How do you hold on to a protein surface where greasy side chains sit right beside polar and charged ones? A binder has to shield the hydrophobic part from water while leaving the polar groups either wet or suitably paired. That is the problem posed by this site on a DUF2577 domain-containing protein from Bacillota, where leucines and a methionine lie near threonines, glutamines and lysines.

The target sequence: MADLVEALKQLSAETGAGLNPVIIATGVVVSVDPLKIQIDQKTTLLELMLRLTNAVKDHTTEVVIPPVVDSNGDYSSGTYTITIKNGLKIGESVFMIRDQGGQKYTVIDRT

The starting design, a helical minibinder of 87 residues: SLSELNEKIDEFAEVLIEVKDAGSNVVEIDELLSLIEAIKKDPAADITEDTLEKIAEIFMDIYKDNPDNDDLRNSFTRFYFLAQKQL

This is the structural model for those sequences.
């Protein structure tokens, strides 16, 4: 009997999650330190509710530059670390995906 | 609904008490529990932008010390979204 009760609790929880489907959402950045994104008149997402893609955050990457010779005949080649400055700014509009369950938003890119 | 909000307050309070009982953030948790219990008693008076901002600030201090605690983050988030809908 206890196992049936636990199975019903699990089914109820899964049914509730299914009533909060994945949706596409838009929002506007209203703060950047800390990051806050307003999605409607009453709802503002806090930083702990957000996951950022590289399209909307500063990040580093490595680039490989193939061999080149400069005007002096000197040879230059290598792997370099660069910083891409994609951080969000106040007033920017963003496109997001809300996870199933409705608790986490992935910020995909600017619109 | 106020019934759903009260349920989520109880769930959030339970998780906060577990963290407090483990010895973490006792003062901050006591303050936060006081604020969310006040919302249960008088939601029309105590759900304001200022009160929710204060709750979020206190919670962030607690969460910074407990960043791997998914129950803490999830119970806050469920509460916070419902509370915002009451503004």
């Amino acid at each position: 009997m206890a196992d049936l009760v636990e199975a019903l609790k699990q089914l109820s929880a899964e049914t509730g999650a299914g009533l909060n489907p994945v949706i596409i959402a838009t929002g506007v950045v209203v703060s950047v330190d800390p990051l806050k994104i307003q999605i409607d008149q009453k709802t503002t997402l806090l930083e702990l509710m957000l996951r950022l893609t590289n399209a909307v955050k500063d990040h580093t990457t490595e680039v490989v530059i193939p061999p080149v010779v400069d005007s002096n005949g000197d040879y230059s080649s290598g792997t370099y670390t660069i910083t891409i400055k994609n951080g969000l700014k106040i007033g920017e509009s963003v496109f997001m995906i809300r996870d199933q369950g409705g608790q986490k938003y992935t910020v995909i890119d600017r619109t | 609904s106020l019934s759903e909000l009260n349920e989520k307050i109880d769930e959030f309070a339970e998780v906060l008490i577990e963290v407090k009982d483990a010895g973490s953030n006792v003062v901050e948790i006591d303050e936060l529990l006081s604020l969310i219990e006040a919302i249960k008693k008088d939601p029309a008076a105590d759900i304001t932008e200022d009160t929710l901002e204060k709750i979020a600030e206190i919670f962030m201090d607690i969460y910074k010390d407990n960043p791997d605690n998914d129950d803490l983050r999830n119970s806050f988030t469920r509460f916070y979204f419902l509370a915002q809908k009451q503004l």

All structures and binding effects here are computed rather than measured. Each variant is built from, and compared with, the best design so far, called the parent sequence.

## M60T

Does M60T make this a weaker binder? No, it is predicted to be a stronger one. Met60, on the binder's third helix, rests against the target's Leu48, whereas the shorter threonine only grazes it. The binder's Gln84 also stops packing against the target's Thr43. These lost contacts don't explain the gain, but M60T joins the parent sequence.

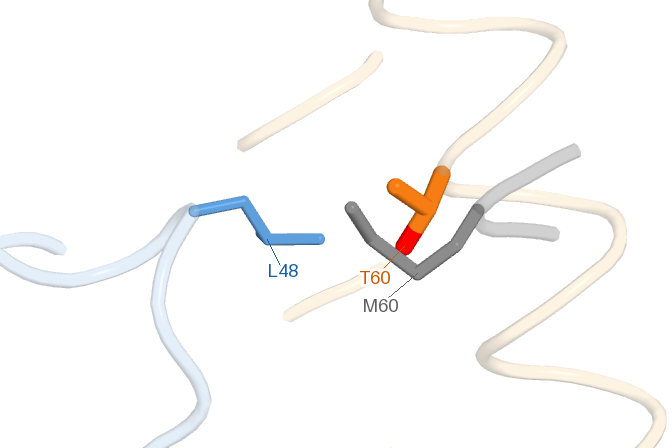
M60T beside the target's Leu48, with the old side chain in gray, the new one in orange and the target in blue. The close-ups each come from a single predicted structure, whose polar contacts are dashed; the text counts only contacts that most of the models share.

## T77M

Would the T77M variant lose grip on the target? Yes, its predicted grip loosens. Thr77, on the binder's fourth helix, sits against the target's Met49 and Gln103. Methionine reaches the same partners, so its extra length may simply be awkward to accommodate. Thr77 stays.

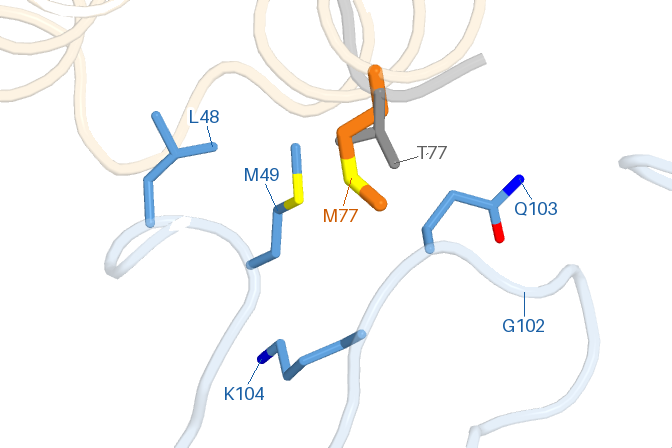
T77M among the target's Leu48, Met49, Gly102, Gln103 and Lys104.

## E53S/F59D/R73Q/Q84E

With E53S/F59D/R73Q/Q84E, would the binder hold on more firmly? No, it is predicted to hold far less firmly. In the parent sequence, Glu53 forms a salt bridge with the target's Lys36, Phe59 and Arg73 cover the target's Leu48, and Gln84 hydrogen-bonds to the target backbone at Thr44. The variant has no reliable bound structure and is dropped. Putting a charged aspartate beside a leucine is plausibly costly, but no single edit can be blamed.

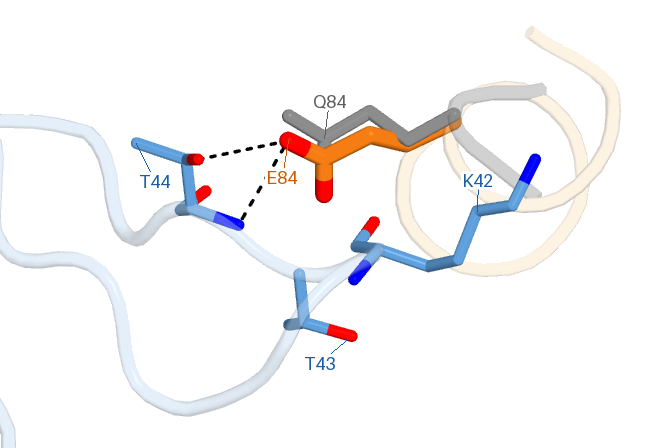
Q84E near the target's Lys42, Thr43 and Thr44.

## T77I

What does T77I do to the strength of the complex? The prediction is that it weakens it. Isoleucine keeps threonine's branched shape and its contacts with the target's Met49 and Gln103, and also reaches Leu48. Added bulk or the missing hydroxyl may outweigh that new contact, and the edit is not kept.

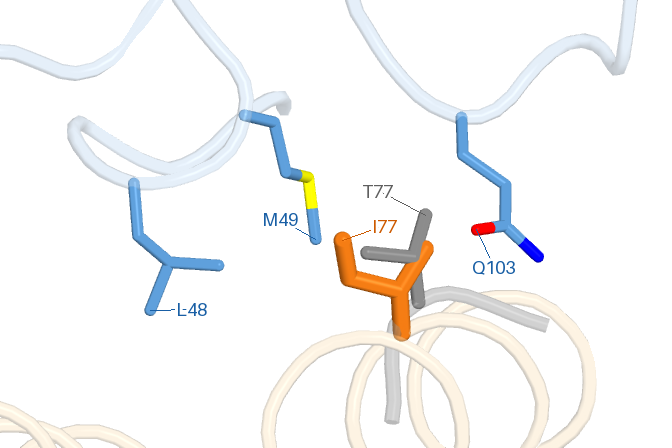
T77I with the target's Leu48, Met49 and Gln103.

## T77L

Does T77L make for a weaker binder? Yes, a far weaker one, by prediction. Where threonine nestles against the target's Met49 and Gln103, leucine leaves the whole binding arrangement uncertain. It is the same size as isoleucine yet fares worse, which suggests that shape matters here too. The parent sequence is unchanged.

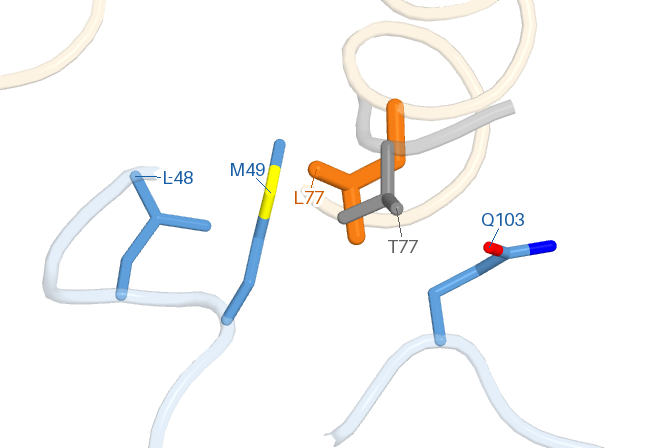
T77L alongside the target's Leu48, Met49 and Gln103.

## F59E/T77L/F81V/K85G

If F59E/T77L/F81V/K85G were made, would it lose grip? Yes, its modelled grip loosens greatly. Before the edits, the binder's Phe59 meets the target's Leu48, while its Phe81 spans the target's Thr43, Leu45, Met49 and Tyr105. Its Lys85 only brushes the surface. Afterward, no dependable placement emerges, and the variant is discarded. T77L is very damaging alone, so we learn little about the other edits.

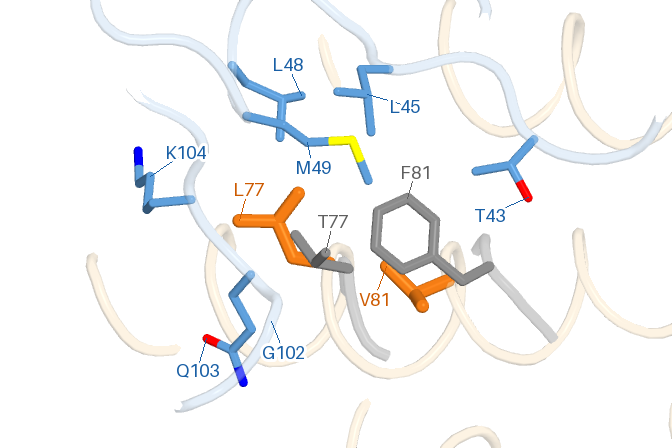
F81V and T77L with target residues including Thr43, Leu45, Leu48, Met49 and Gln103.

## Y80L

Would Y80L let the binder hold the target more firmly? No, the computed hold is much weaker. Tyr80, on the binder's fourth helix, lies across the target's Leu46 and Met49. With leucine there, the binder cannot be placed with confidence. Being hydrophobic is apparently not enough at this position, and Tyr80 stays.

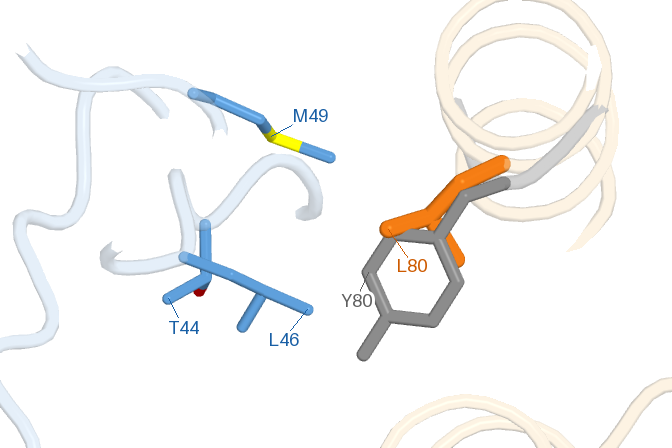
Y80L next to the target's Thr44, Leu46 and Met49.

## Y80M

What does Y80M do to the complex? It sharply reduces its predicted strength. Methionine is longer and more flexible than leucine, yet it too yields no trustworthy structure in place of tyrosine's packing against the target's Leu46 and Met49. A broad, rigid ring may be what these side chains need to rest against. The edit is set aside.

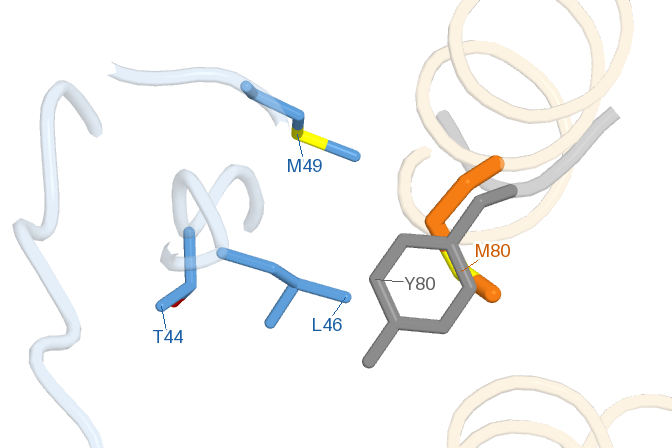
Y80M with the target's Thr44, Leu46 and Met49.

## D50P/N74I/Y80S/K85Q

Does D50P/N74I/Y80S/K85Q weaken binding? Yes, predicted binding falls steeply. In the parent sequence, Asp50 has no lasting target contact, Asn74 touches the target's Gln103, and Lys85 skims the target's Lys42 and Thr43. The variant's contacts cannot be established. Losing the binder's Tyr80 ring is a likely cause, and proline could disturb the third helix, but the effects are entangled. None of these edits is kept.

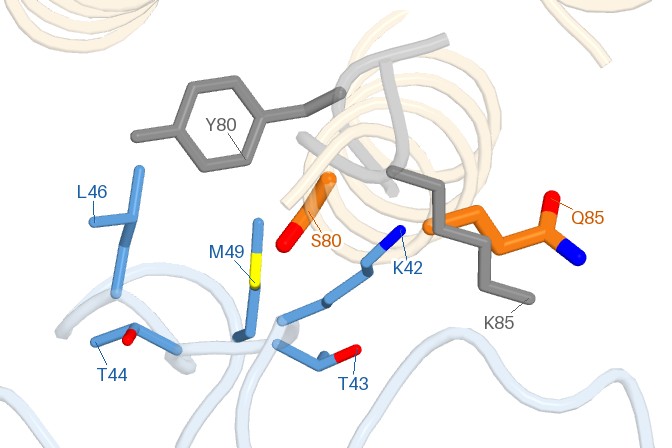
Y80S and K85Q, with the variant laid onto the parent sequence's pose, near the target's Lys42, Thr43, Thr44, Leu46 and Met49.

## E53M

Would an E53M variant lose its grip? Yes, its grip is expected to loosen a great deal. Glu53, on the binder's third helix, pairs its negative charge with the target's Lys36. Neutral methionine hardly reaches that lysine and cannot form a salt bridge, which probably accounts for the loss. Glu53 is retained.

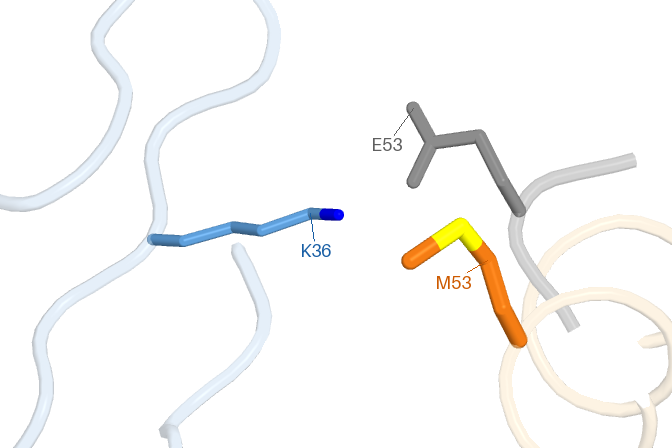
E53M and the target's Lys36.

## L82T

With L82T, would the binder hold on more tightly? No, less tightly, according to the prediction. Neither leucine nor threonine at this fourth-helix position keeps steady contact with the target, so the interface offers no explanation. Threonine is less comfortable in helices and may unsettle the binder itself. Leu82 stays.

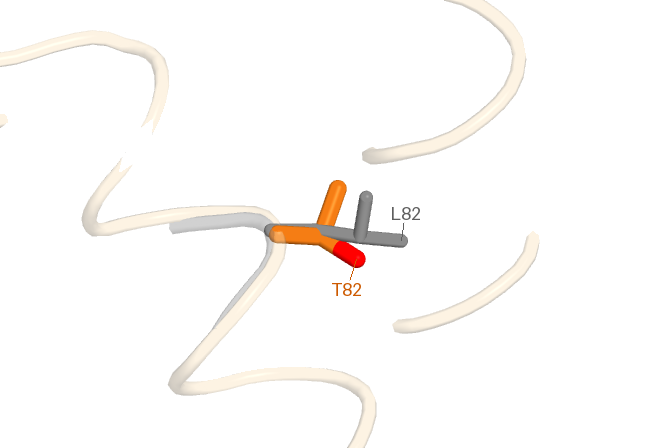
L82T, with no target residue close enough to be drawn.

## E49R

How does E49R affect the strength of the complex? It is predicted to strengthen it. Glu49, on the binder's third helix, has no regular partner on the target, but the longer arginine donates a hydrogen bond to the backbone of the target's Gln41.

Elsewhere, the binder's Gln84 regains its packing against the target's Thr43, and the backbone of its Lys85 bonds to the target's Lys42. Arginine may help seat this polar edge of the interface. E49R joins M60T in the parent sequence.

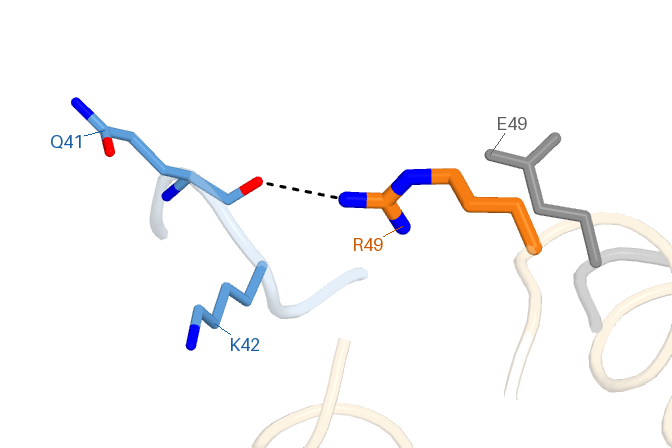
E49R beside the target's Gln41 and Lys42.

## D50A

Does D50A make this a weaker binder? No, predicted binding is about the same. Although this position neighbours the binder's new arginine, neither aspartate nor alanine engages the target consistently. Its charge seems to matter little, and the parent sequence keeps Asp50.

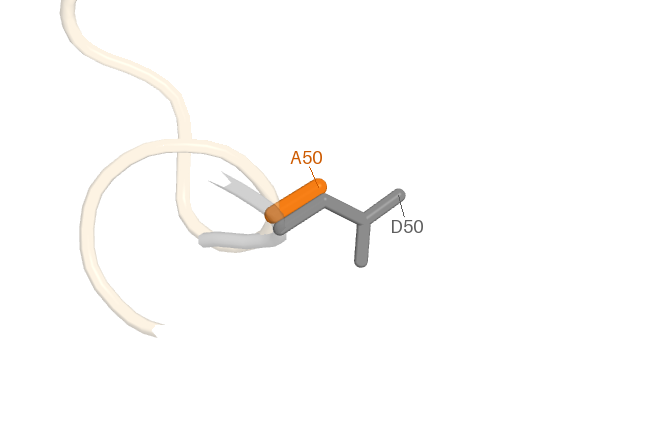
D50A, with no target residue near enough to appear.

## T77M alongside Arg49

If T77M were made in the updated parent sequence, would it lose grip? Yes, and the predicted loss is large. Methionine now touches the target's Leu48 as well as Met49 and Gln103. However, the binder's Phe76 parts from the target's Met49, and its Phe81 from the target's Tyr105. The longer side chain appears to gain contact at its neighbours' expense, and Thr77 remains.

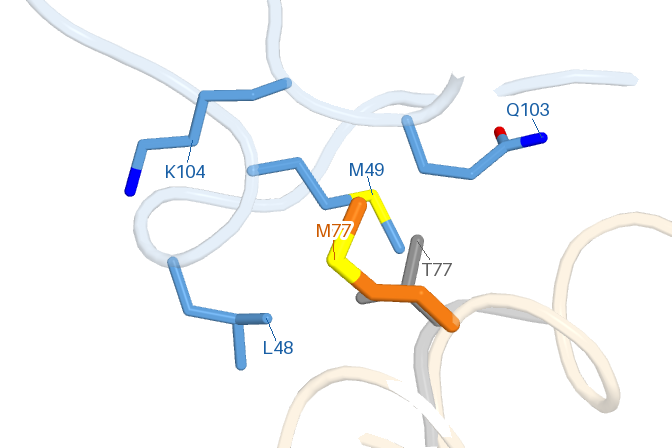
T77M near the target's Leu48, Met49, Gln103 and Lys104.

## D30T/A56G/Y63H/F81L

Would D30T/A56G/Y63H/F81L give the binder a firmer hold? Yes, the modelled hold is firmer. Binder position 30, on the second helix, has no stable target contact either way. On the third helix, Gly56 grazes the target's Leu46 as alanine did, and His63 takes over tyrosine's contact with the target's Leu48.

The binder's Leu81 keeps the target's Met49 but gives up phenylalanine's reach to Thr43, Leu45 and Tyr105. These contacts don't account for the improvement, and no edit can claim it alone. All four are carried forward.

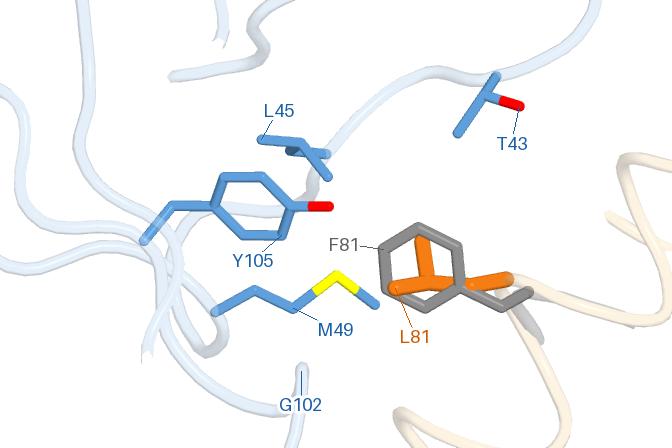
F81L among the target's Thr43, Leu45, Met49, Gly102 and Tyr105.

## T77F

What does T77F do to the strength of the complex? It lowers it, by computation. The ring retains threonine's contacts with the target's Met49 and Gln103 and extends to Gly102, Lys104 and Tyr105. Meanwhile, the binder's Arg73 comes off the target's Leu48, and its Leu81 off the target's Met49. Bulk here again seems to disturb the surrounding packing, and the edit is dropped.

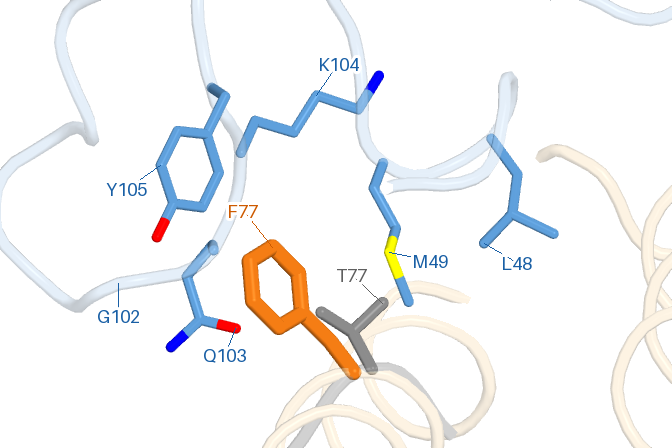
T77F with the target's Leu48, Met49 and Gly102 through Tyr105.

## R49I/G56I/F76N/Q84G

Does R49I/G56I/F76N/Q84G make a weaker binder? Yes, it is predicted to be far weaker. In the parent sequence, Arg49 and Gln84 bond to the target backbone at Gln41 and Thr44, Gly56 lies near the target's Leu46, and Phe76 covers the target's Leu46, Leu48 and Met49. The variant has no convincing bound arrangement and is rejected. Lost hydrogen bonds, lost aromatic packing and crowding at position 56 could each contribute.

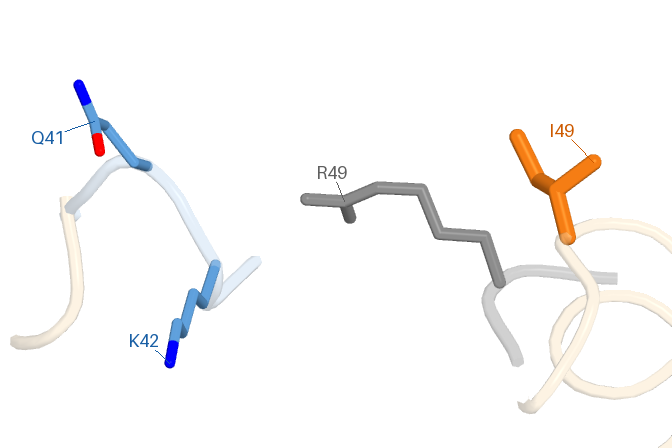
R49I, with the variant laid onto the parent sequence's pose, beside the target's Gln41 and Lys42.

## What this target wants

The best design carries D30T/E49R/A56G/M60T/Y63H/F81L. It is predicted to bind far better than the starting design, and its interface is modelled with confidence.

Its sequence: SLSELNEKIDEFAEVLIEVKDAGSNVVEITELLSLIEAIKKDPAADITRDTLEKIGEIFTDIHKDNPDNDDLRNSFTRFYLLAQKQL

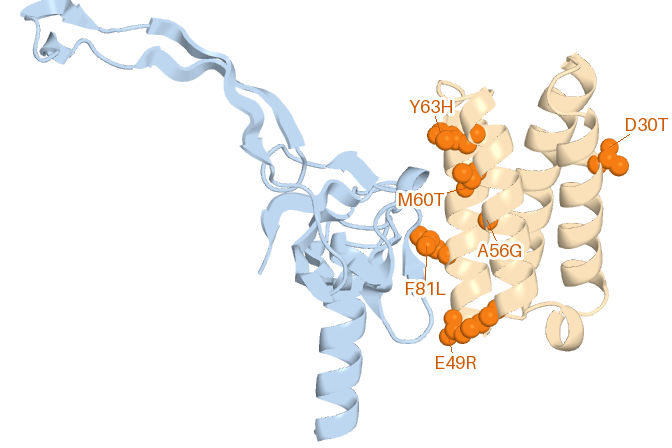
The whole final complex, with the target in pale blue, the binder in pale orange and side chains that differ from the start as orange spheres.

The predictions favor a largely aromatic cover over the target's Leu46, Leu48 and Met49, supplied by the binder's Phe59, His63, Phe76 and Tyr80. The evidence is most direct for Tyr80, where neither leucine nor methionine substitutes. Binder position 77 does best with small, polar threonine, and threonine also beats methionine at position 60. Leucine serves at position 81, at least with its accompanying edits.

Around that patch, the predictions favor polar partners: the binder's Arg49 and Gln84 bond to the target's backbone, while the backbones of its Lys85 and Leu87 engage the target's Lys42. The binder's Glu53 is worth keeping given the cost of E53M, although its salt bridge is not among the final design's contacts.

They argue against larger hydrophobic side chains at binder position 77, removing the ring at 80, and threonine at 82. On this surface, a side chain that touches more of the target does not necessarily improve predicted binding.